The target is thioredoxin-dependent peroxiredoxin: MKMIEQGEKAPDFSAKDQHGNTVSLSDFKGKNIVLYFYPKDNTPGCTKEACNLRDNHAELINKGFVVLGVSPDTEESHQKFAEKFSLPFSLLADPELKIIKAYGAWGEKKMFGKKYEGLLRSTFIINKEGKIEDVIKKVKTDDHANQIFKLYN

The starting binder is a nanobody, numbered sequentially along its chain: QVQLAESGGGLVQAGGSLRLSCAASGRGEKILKEGWFRQAPGKERDFVAGITVKDLVTYYADSVKGRFTITRDNYKNTLYLQMDSLKPEDTAVYYCKGLLRNLRTGRESDVWGQGTLVTVSS

A model of the two together, with the target as the first chain:
């Protein structure tokens, strides 16, 4: 499966967030979107990533970004995760892997030499025209907001 | 150095359940991934299940999907294998394996436990 690249049109999405609200790409016309993909709620790496983005959320908003998270977890799981860590942005439930696969954030992983498929931790910056402005494939979970800031200084 | 020690093996009737533990001890290395392997008499050591430590993402051999559950308690530094609906063909020595990264050098290496015997009688 090929990950969507810089310059491509962002694949459309529409999904429930942790509050039961339907969140769609079209809701954010005129804003830049940080769309990040993570494997699983309430795990060490995913918690660090979400909390890092939370702690920098005000600055991301001031710079014109909306933050959206996507994982295969359910709406209910996202609600508990967001409550536990006071996450101020929407987490989109994608248990059928529709958004994840549309962005190509699903690919080969190895476990002790055996090949499997799974979520590829990644972040897509969608610009105001709905195109992929940047892709971050090597996410630093404890410093992710700075990775984004460095792209848009 | 990090060492791995398995426990929880034993004799169980077909259809029964057993829980294996693998305690990690020692220092100087970070565990990146852990897994369970098994070796039946006269056979090669086969992958059973694996888990990433950072994201707790799990992987299973087809032969155990739906019957075995791998979990990890990162606070206790202990790996578990819950084995349900056991079959005689699950009889094997079960080994814990870890992929380690040296905290000083960044070098990766493997470590194995000593093994624990599981016998499933019909």

Every structure and binding outcome described here is a computational prediction, not a measurement.

## Trial 1: position 35

With alanine in place of the binder's Gly35, the predicted interface is about as stable as before. This CDR1 glycine only grazes the target's Phe112, whereas alanine packs against the ring, as the binder's Leu99 now does too. The extra contact brings no clear benefit, so the starting design remains the parent sequence, the best so far and the basis for the next mutation.

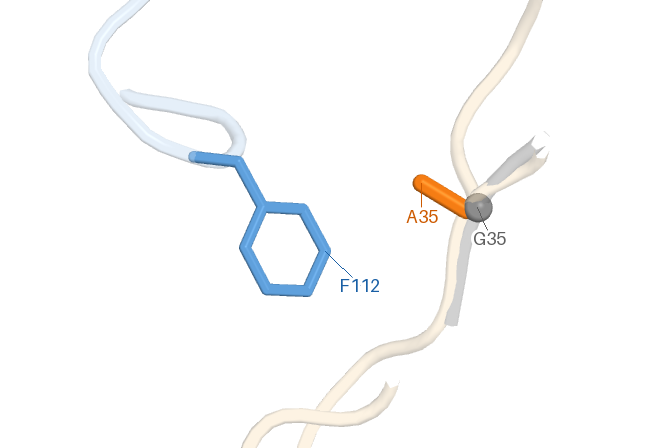
Alanine in place of Gly35 near the target's Phe112, with the old side chain gray, the new one orange and target residues blue. The close-ups each come from a single predicted structure, whose polar contacts are dashed; the text follows the consensus of the predictions, so the two can differ.

## Trial 2: positions 55 and 99

There is reason to expect that alanine in place of Asp55, with histidine in place of Leu99, makes binding much weaker. In the parent, Asp55 of CDR2 packs against the target's Pro39 and forms a salt bridge with its Arg121, while Leu99 of CDR3 skims Phe112. Alanine cannot supply that charge, a possible cause, but the variant cannot be placed reliably and either mutation could be responsible. Both are dropped.

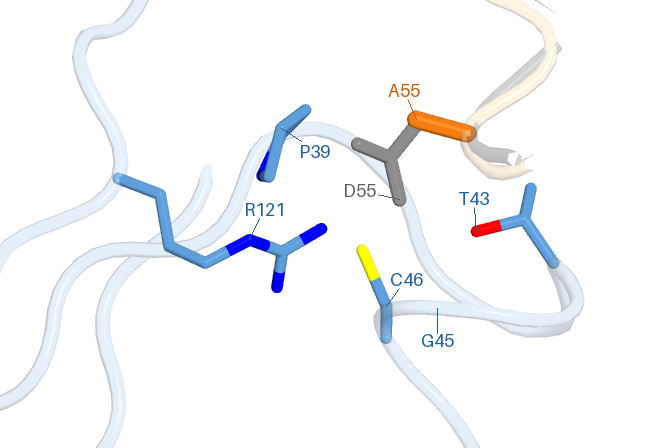
Alanine in place of Asp55, overlaid on the parent's pose, with target residues including Pro39 and Arg121.

## Trial 3: positions 35 and 55

Serine in place of Gly35 and glutamate in place of Asp55 are together predicted to reduce affinity sharply. No dependable binding arrangement emerges. Glutamate keeps the negative charge but may reach too far, or serine's hydroxyl may sit poorly beside the target's Phe112. The parent sequence is unchanged.

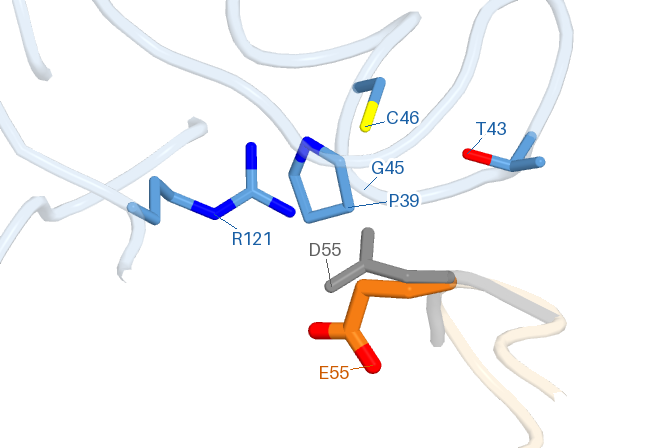
Glutamate in place of Asp55, overlaid on the parent's pose, near the target's Pro39, Thr43 and Arg121.

## Trial 4: position 57

The binder with histidine in place of Val57 is a weaker predicted candidate than the parent. Valine, in CDR2, hardly reaches the target's Pro39. Histidine packs against it, but the binder's Asp55 loses its own contact there and Leu56 loses the target's Thr43. The larger ring seems to gain a contact at its neighbors' expense, and valine stays.

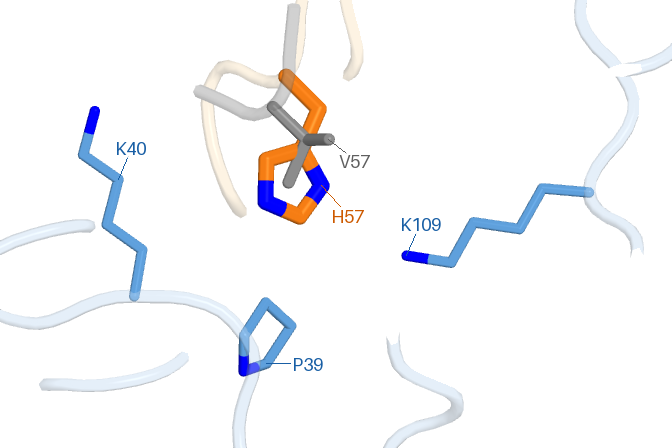
Histidine in place of Val57, with the target's Pro39, Lys40 and Lys109.

## Trial 5: position 33

With leucine in place of Lys33, predicted affinity falls. This CDR1 lysine hydrogen-bonds to the backbone of the target's Lys110 and packs against Met111 and Phe112. Leucine, lacking a polar tip, keeps only Phe112. The binder's Phe47 also loses Met111, although Tyr59 gains the target's Lys114. Hydrophobic contact alone appears insufficient at position 33, and lysine stays.

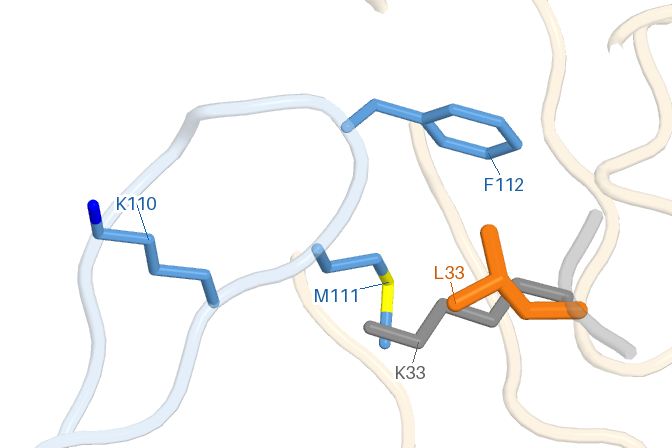
Leucine in place of Lys33 beside the target's Lys110, Met111 and Phe112.

## Trial 6: position 59

With asparagine in place of Tyr59, the binder is expected to bind far less tightly. The CDR2 tyrosine lies against Met111 and Tyr116 on the target's strands, and the variant has no trustworthy modelled position. A short, neutral amide probably gives up the ring's packing without offering anything in exchange. The mutation is discarded.

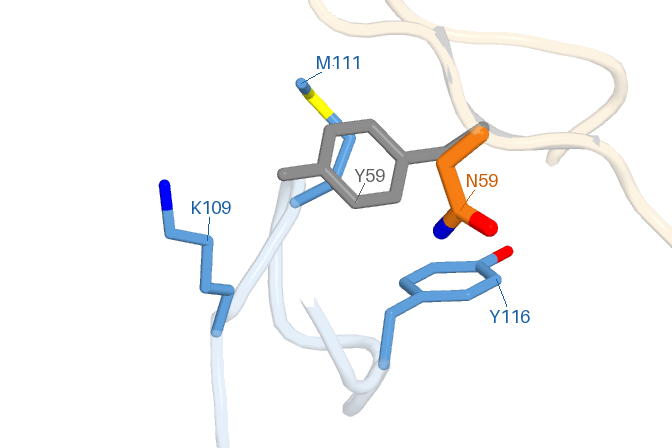
Asparagine in place of Tyr59, overlaid on the parent's pose, with the target's Lys109, Met111 and Tyr116.

## Trial 7: positions 52 and 55

With valine in place of Thr52 and leucine in place of Asp55, the modelled interface is far less stable. Both replace polar CDR2 side chains with hydrocarbon. Thr52 only brushes the target's Met111, so losing the charge facing Arg121 is the more obvious suspect, but there is no reliable complex to inspect. Neither is kept.

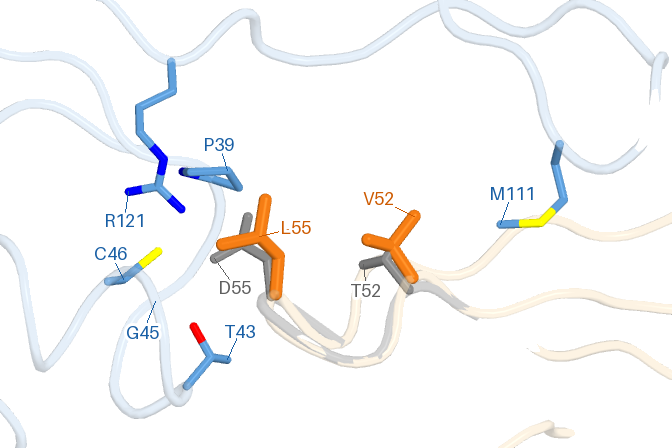
Valine in place of Thr52 and leucine in place of Asp55, overlaid on the parent's pose, near the target's Pro39, Met111 and Arg121.

## Trial 8: positions 35 and 50

Glutamine in place of Gly35, with aspartate in place of Gly50, can be expected to weaken binding greatly. These glycines lie just within reach of the target's Phe112 and Met111, respectively. Larger polar groups may crowd that hydrophobic pair, though the variant's placement is too uncertain to tell. Both glycines remain.

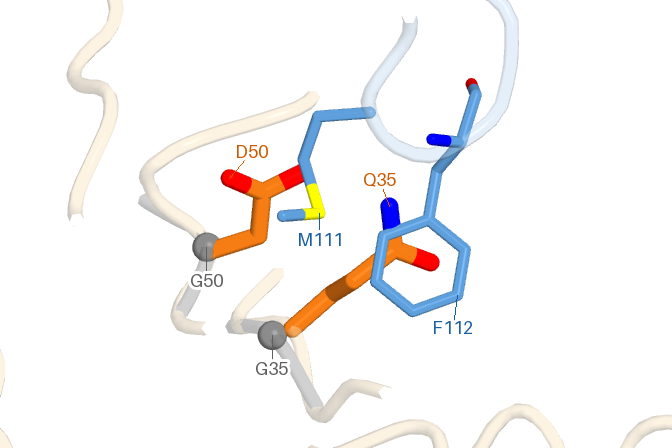
Glutamine in place of Gly35 and aspartate in place of Gly50, overlaid on the parent's pose, with the target's Met111 and Phe112.

## Trial 9: positions 33 and 57

Glutamate in place of Lys33 and histidine in place of Val57 are together predicted to enhance affinity. Glu33 keeps the packing on the target's Met111 and Phe112, and hydrogen-bonds to the backbone of Phe112 instead of Lys110. An acid may also suit this lysine-rich stretch of the target. His57 now rests on Tyr116, rather than on Pro39 as in trial 4.

Elsewhere, the binder's Thr52 gains Met111 while Phe47 and Tyr59 lose it, Tyr59 gains Lys114, and Lys54 loses a hydrogen bond to the target's Thr141. Histidine alone was unfavorable, so glutamate seems important, but it is never tried alone. Both mutations enter the parent sequence.

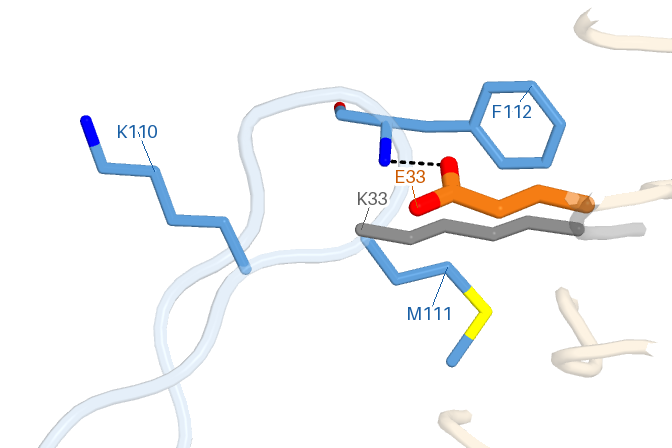
Glutamate in place of Lys33, with the target's Lys110, Met111 and Phe112.

## Trial 10: positions 34 and 55

With serine in place of both Glu34 and Asp55, the binder is a weaker predicted candidate than the new parent. Position 34 remains at the fringe of the target's Phe112. Ser55 still packs on Pro39 but cannot form the salt bridge to Arg121, and the binder's Lys54 slips off Thr141. The missing charge pair is a likely explanation, and neither serine is kept.

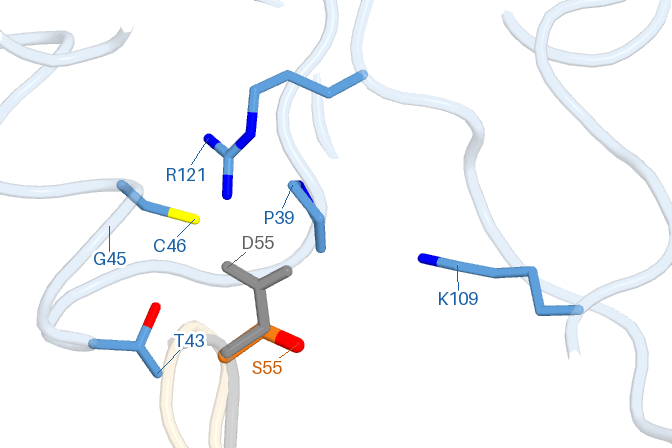
Serine in place of Asp55 near the target's Pro39, Lys109 and Arg121.

## Trial 11: positions 55 and 99

With glutamine in place of Asp55 and tryptophan in place of Leu99, computed affinity falls steeply. No credible complex is found. Glutamine removes the charge facing the target's Arg121, while tryptophan adds considerable bulk near Phe112. Their effects cannot be separated, and the parent stands.

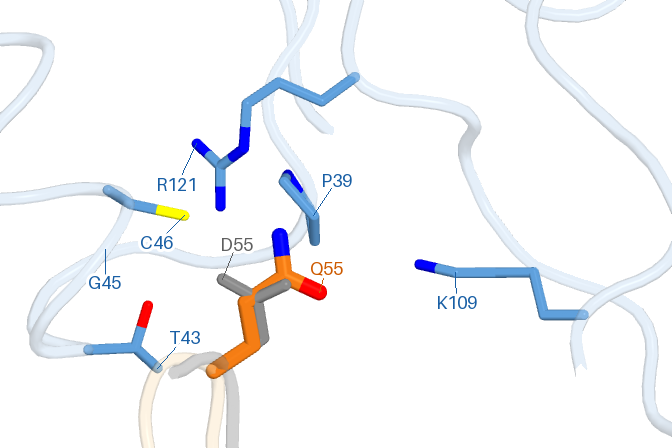
Glutamine in place of Asp55, overlaid on the parent's pose, near the target's Pro39, Lys109 and Arg121.

## Trial 12: positions 51 and 59

With leucine in place of Ile51 and proline in place of Tyr59, the binder is expected to bind much less tightly. Position 51 has only glancing contact with the target's Met111 either way. Proline packs on Met111 but gives up tyrosine's contacts with Lys114 and Tyr116, and may also distort the binder's backbone. Both are dropped.

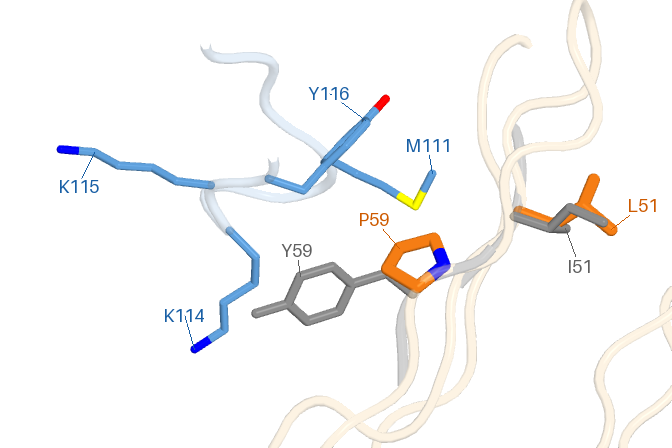
Proline in place of Tyr59 and leucine in place of Ile51, with the target's Met111, Lys114 and Tyr116.

## Trial 13: positions 54 and 57

With aspartate in place of Lys54 and valine in place of His57, the predicted interface is less stable. Asp54, in CDR2, keeps the backbone hydrogen bond to the target's Gly45 and removes a positive charge near Arg121, but loses Thr141. Valine still touches Tyr116, while Met111 exchanges the binder's Thr52 for Tyr59. These contacts do not clearly explain the decline, and the pair is not adopted.

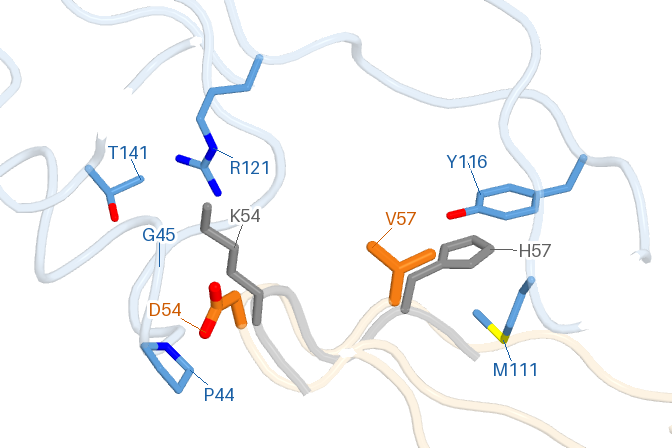
Aspartate in place of Lys54 and valine in place of His57, near the target's Gly45, Tyr116 and Arg121.

## Trial 14: position 54

There is reason to expect that aspartate in place of Lys54, on its own, makes binding stronger. Packing on the target's Gly45 and Thr141 is lost, but the backbone hydrogen bond survives, and the binder's Asp55 switches its salt bridge from Arg121 to Lys109. Relief of the repulsion between Lys54 and Arg121 plausibly explains the gain.

Asp54 joins the parent sequence. Since this variant differs from the previous one only at position 57, histidine is favored over valine here, the reverse of trial 4.

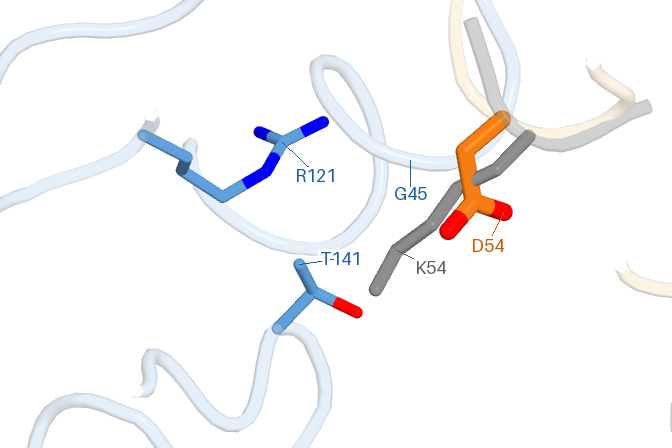
Aspartate in place of Lys54, with the target's Gly45, Arg121 and Thr141.

## Trial 15: positions 55 and 99

Glutamate in place of Asp55, with isoleucine in place of Leu99, is predicted to reduce affinity. Glu55 keeps the target's Pro39 but pairs with Arg121 instead of Lys109. Ile99 packs on Phe112, and the binder's Tyr59 regains Met111. The added packing does not pay off, perhaps because the shorter acid fits better. The parent is retained.

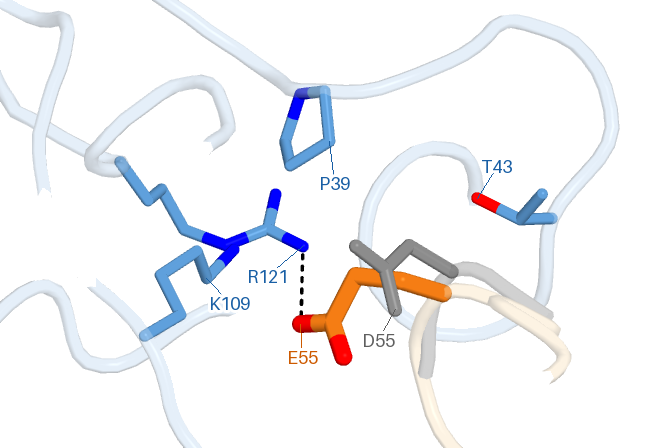
Glutamate in place of Asp55 near the target's Pro39, Lys109 and Arg121.

## Trial 16: positions 34 and 59

The binder with methionine in place of Glu34 and aspartate in place of Tyr59 is a stronger predicted candidate than the parent. Met34, like the glutamate, scarcely meets the target's Phe112. Asp59 turns tyrosine's packing on Lys114 into a salt bridge, which neither asparagine nor proline could offer. The binder's Lys30 also no longer sits close to the like-charged Lys48 of the target, while Phe47 loses Phe112. The salt bridge is an appealing explanation, but neither mutation is tested alone. Both are carried forward.

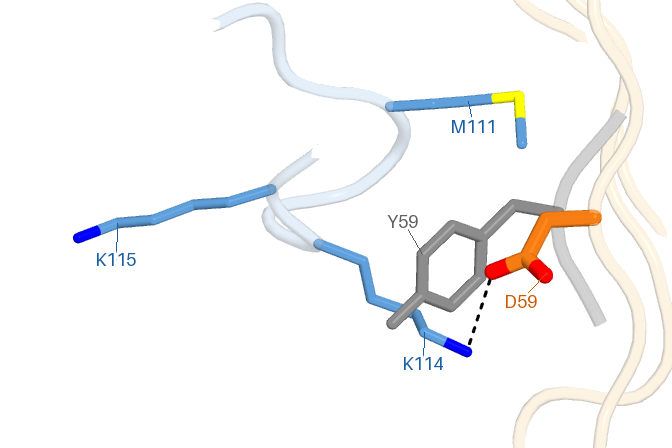
Aspartate in place of Tyr59, with the target's Met111, Lys114 and Lys115.

## Trial 17: position 33

With glycine in place of Glu33, predicted affinity falls. The hydrogen bond to the backbone of the target's Phe112 disappears, along with close packing on Met111 and Phe112. New contacts from the binder's Asp54 to Gly45, Leu56 to Lys40 and Leu99 to Phe112 apparently do not compensate. Glutamate stays.

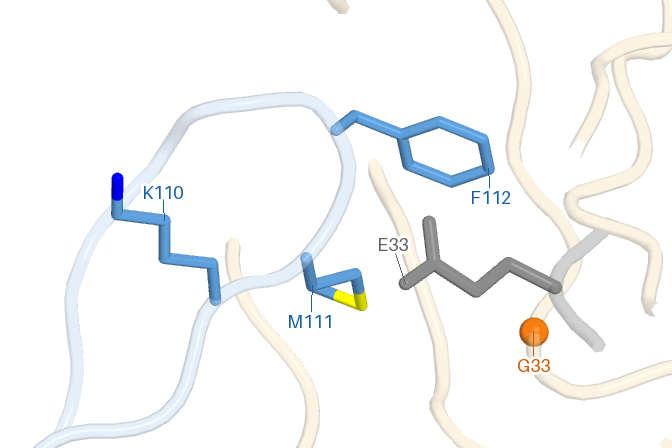
Glycine in place of Glu33 beside the target's Lys110, Met111 and Phe112.

## The resulting design

The best design overall comes from trial 16 and carries Glu33, Met34, Asp54, His57 and Asp59. It is predicted to bind far better than the starting nanobody, with a confidently modelled interface.

Its sequence is: QVQLAESGGGLVQAGGSLRLSCAASGRGEKILEMGWFRQAPGKERDFVAGITVDDLHTDYADSVKGRFTITRDNYKNTLYLQMDSLKPEDTAVYYCKGLLRNLRTGRESDVWGQGTLVTVSS

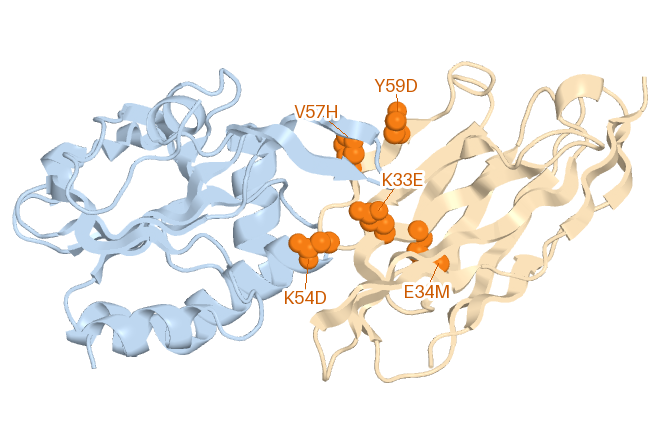
The whole final complex, with the target pale blue, the binder pale orange and side chains that differ from the start as orange spheres.

## What the target wants

The predictions favor acidic CDR2 side chains facing the target's positive charges. In the final model, Asp54 pairs with Arg121, Asp55 with Lys109, and Asp59 with Lys114. Asp54 also holds Gly45, in a target helix, through a backbone hydrogen bond. Every variant replacing Asp55 fares worse, even with glutamate, although each carries a second mutation.

Around the target's Met111 and Phe112, the predictions favor a side chain at position 33 that both packs and hydrogen-bonds to the backbone, as glutamate does. Alongside Glu33, histidine suits position 57, resting on Met111 and Tyr116. The binder's Thr52 and Lys97 also cover Met111 and Phe112, respectively. Leu56 lies against the target's Thr43 and Pro44, while the framework residues Phe47 and Asn74 touch Lys114 and Pro44.

The predictions argue against lysine at position 54, leucine or glycine at 33, and asparagine at 59. Proline at 59 and larger polar residues at 35 and 50 are also suspect, though seen only in paired mutations. Extra packing on Phe112 brings no evident gain by itself, so matching charges while preserving backbone hydrogen bonds looks the more promising approach.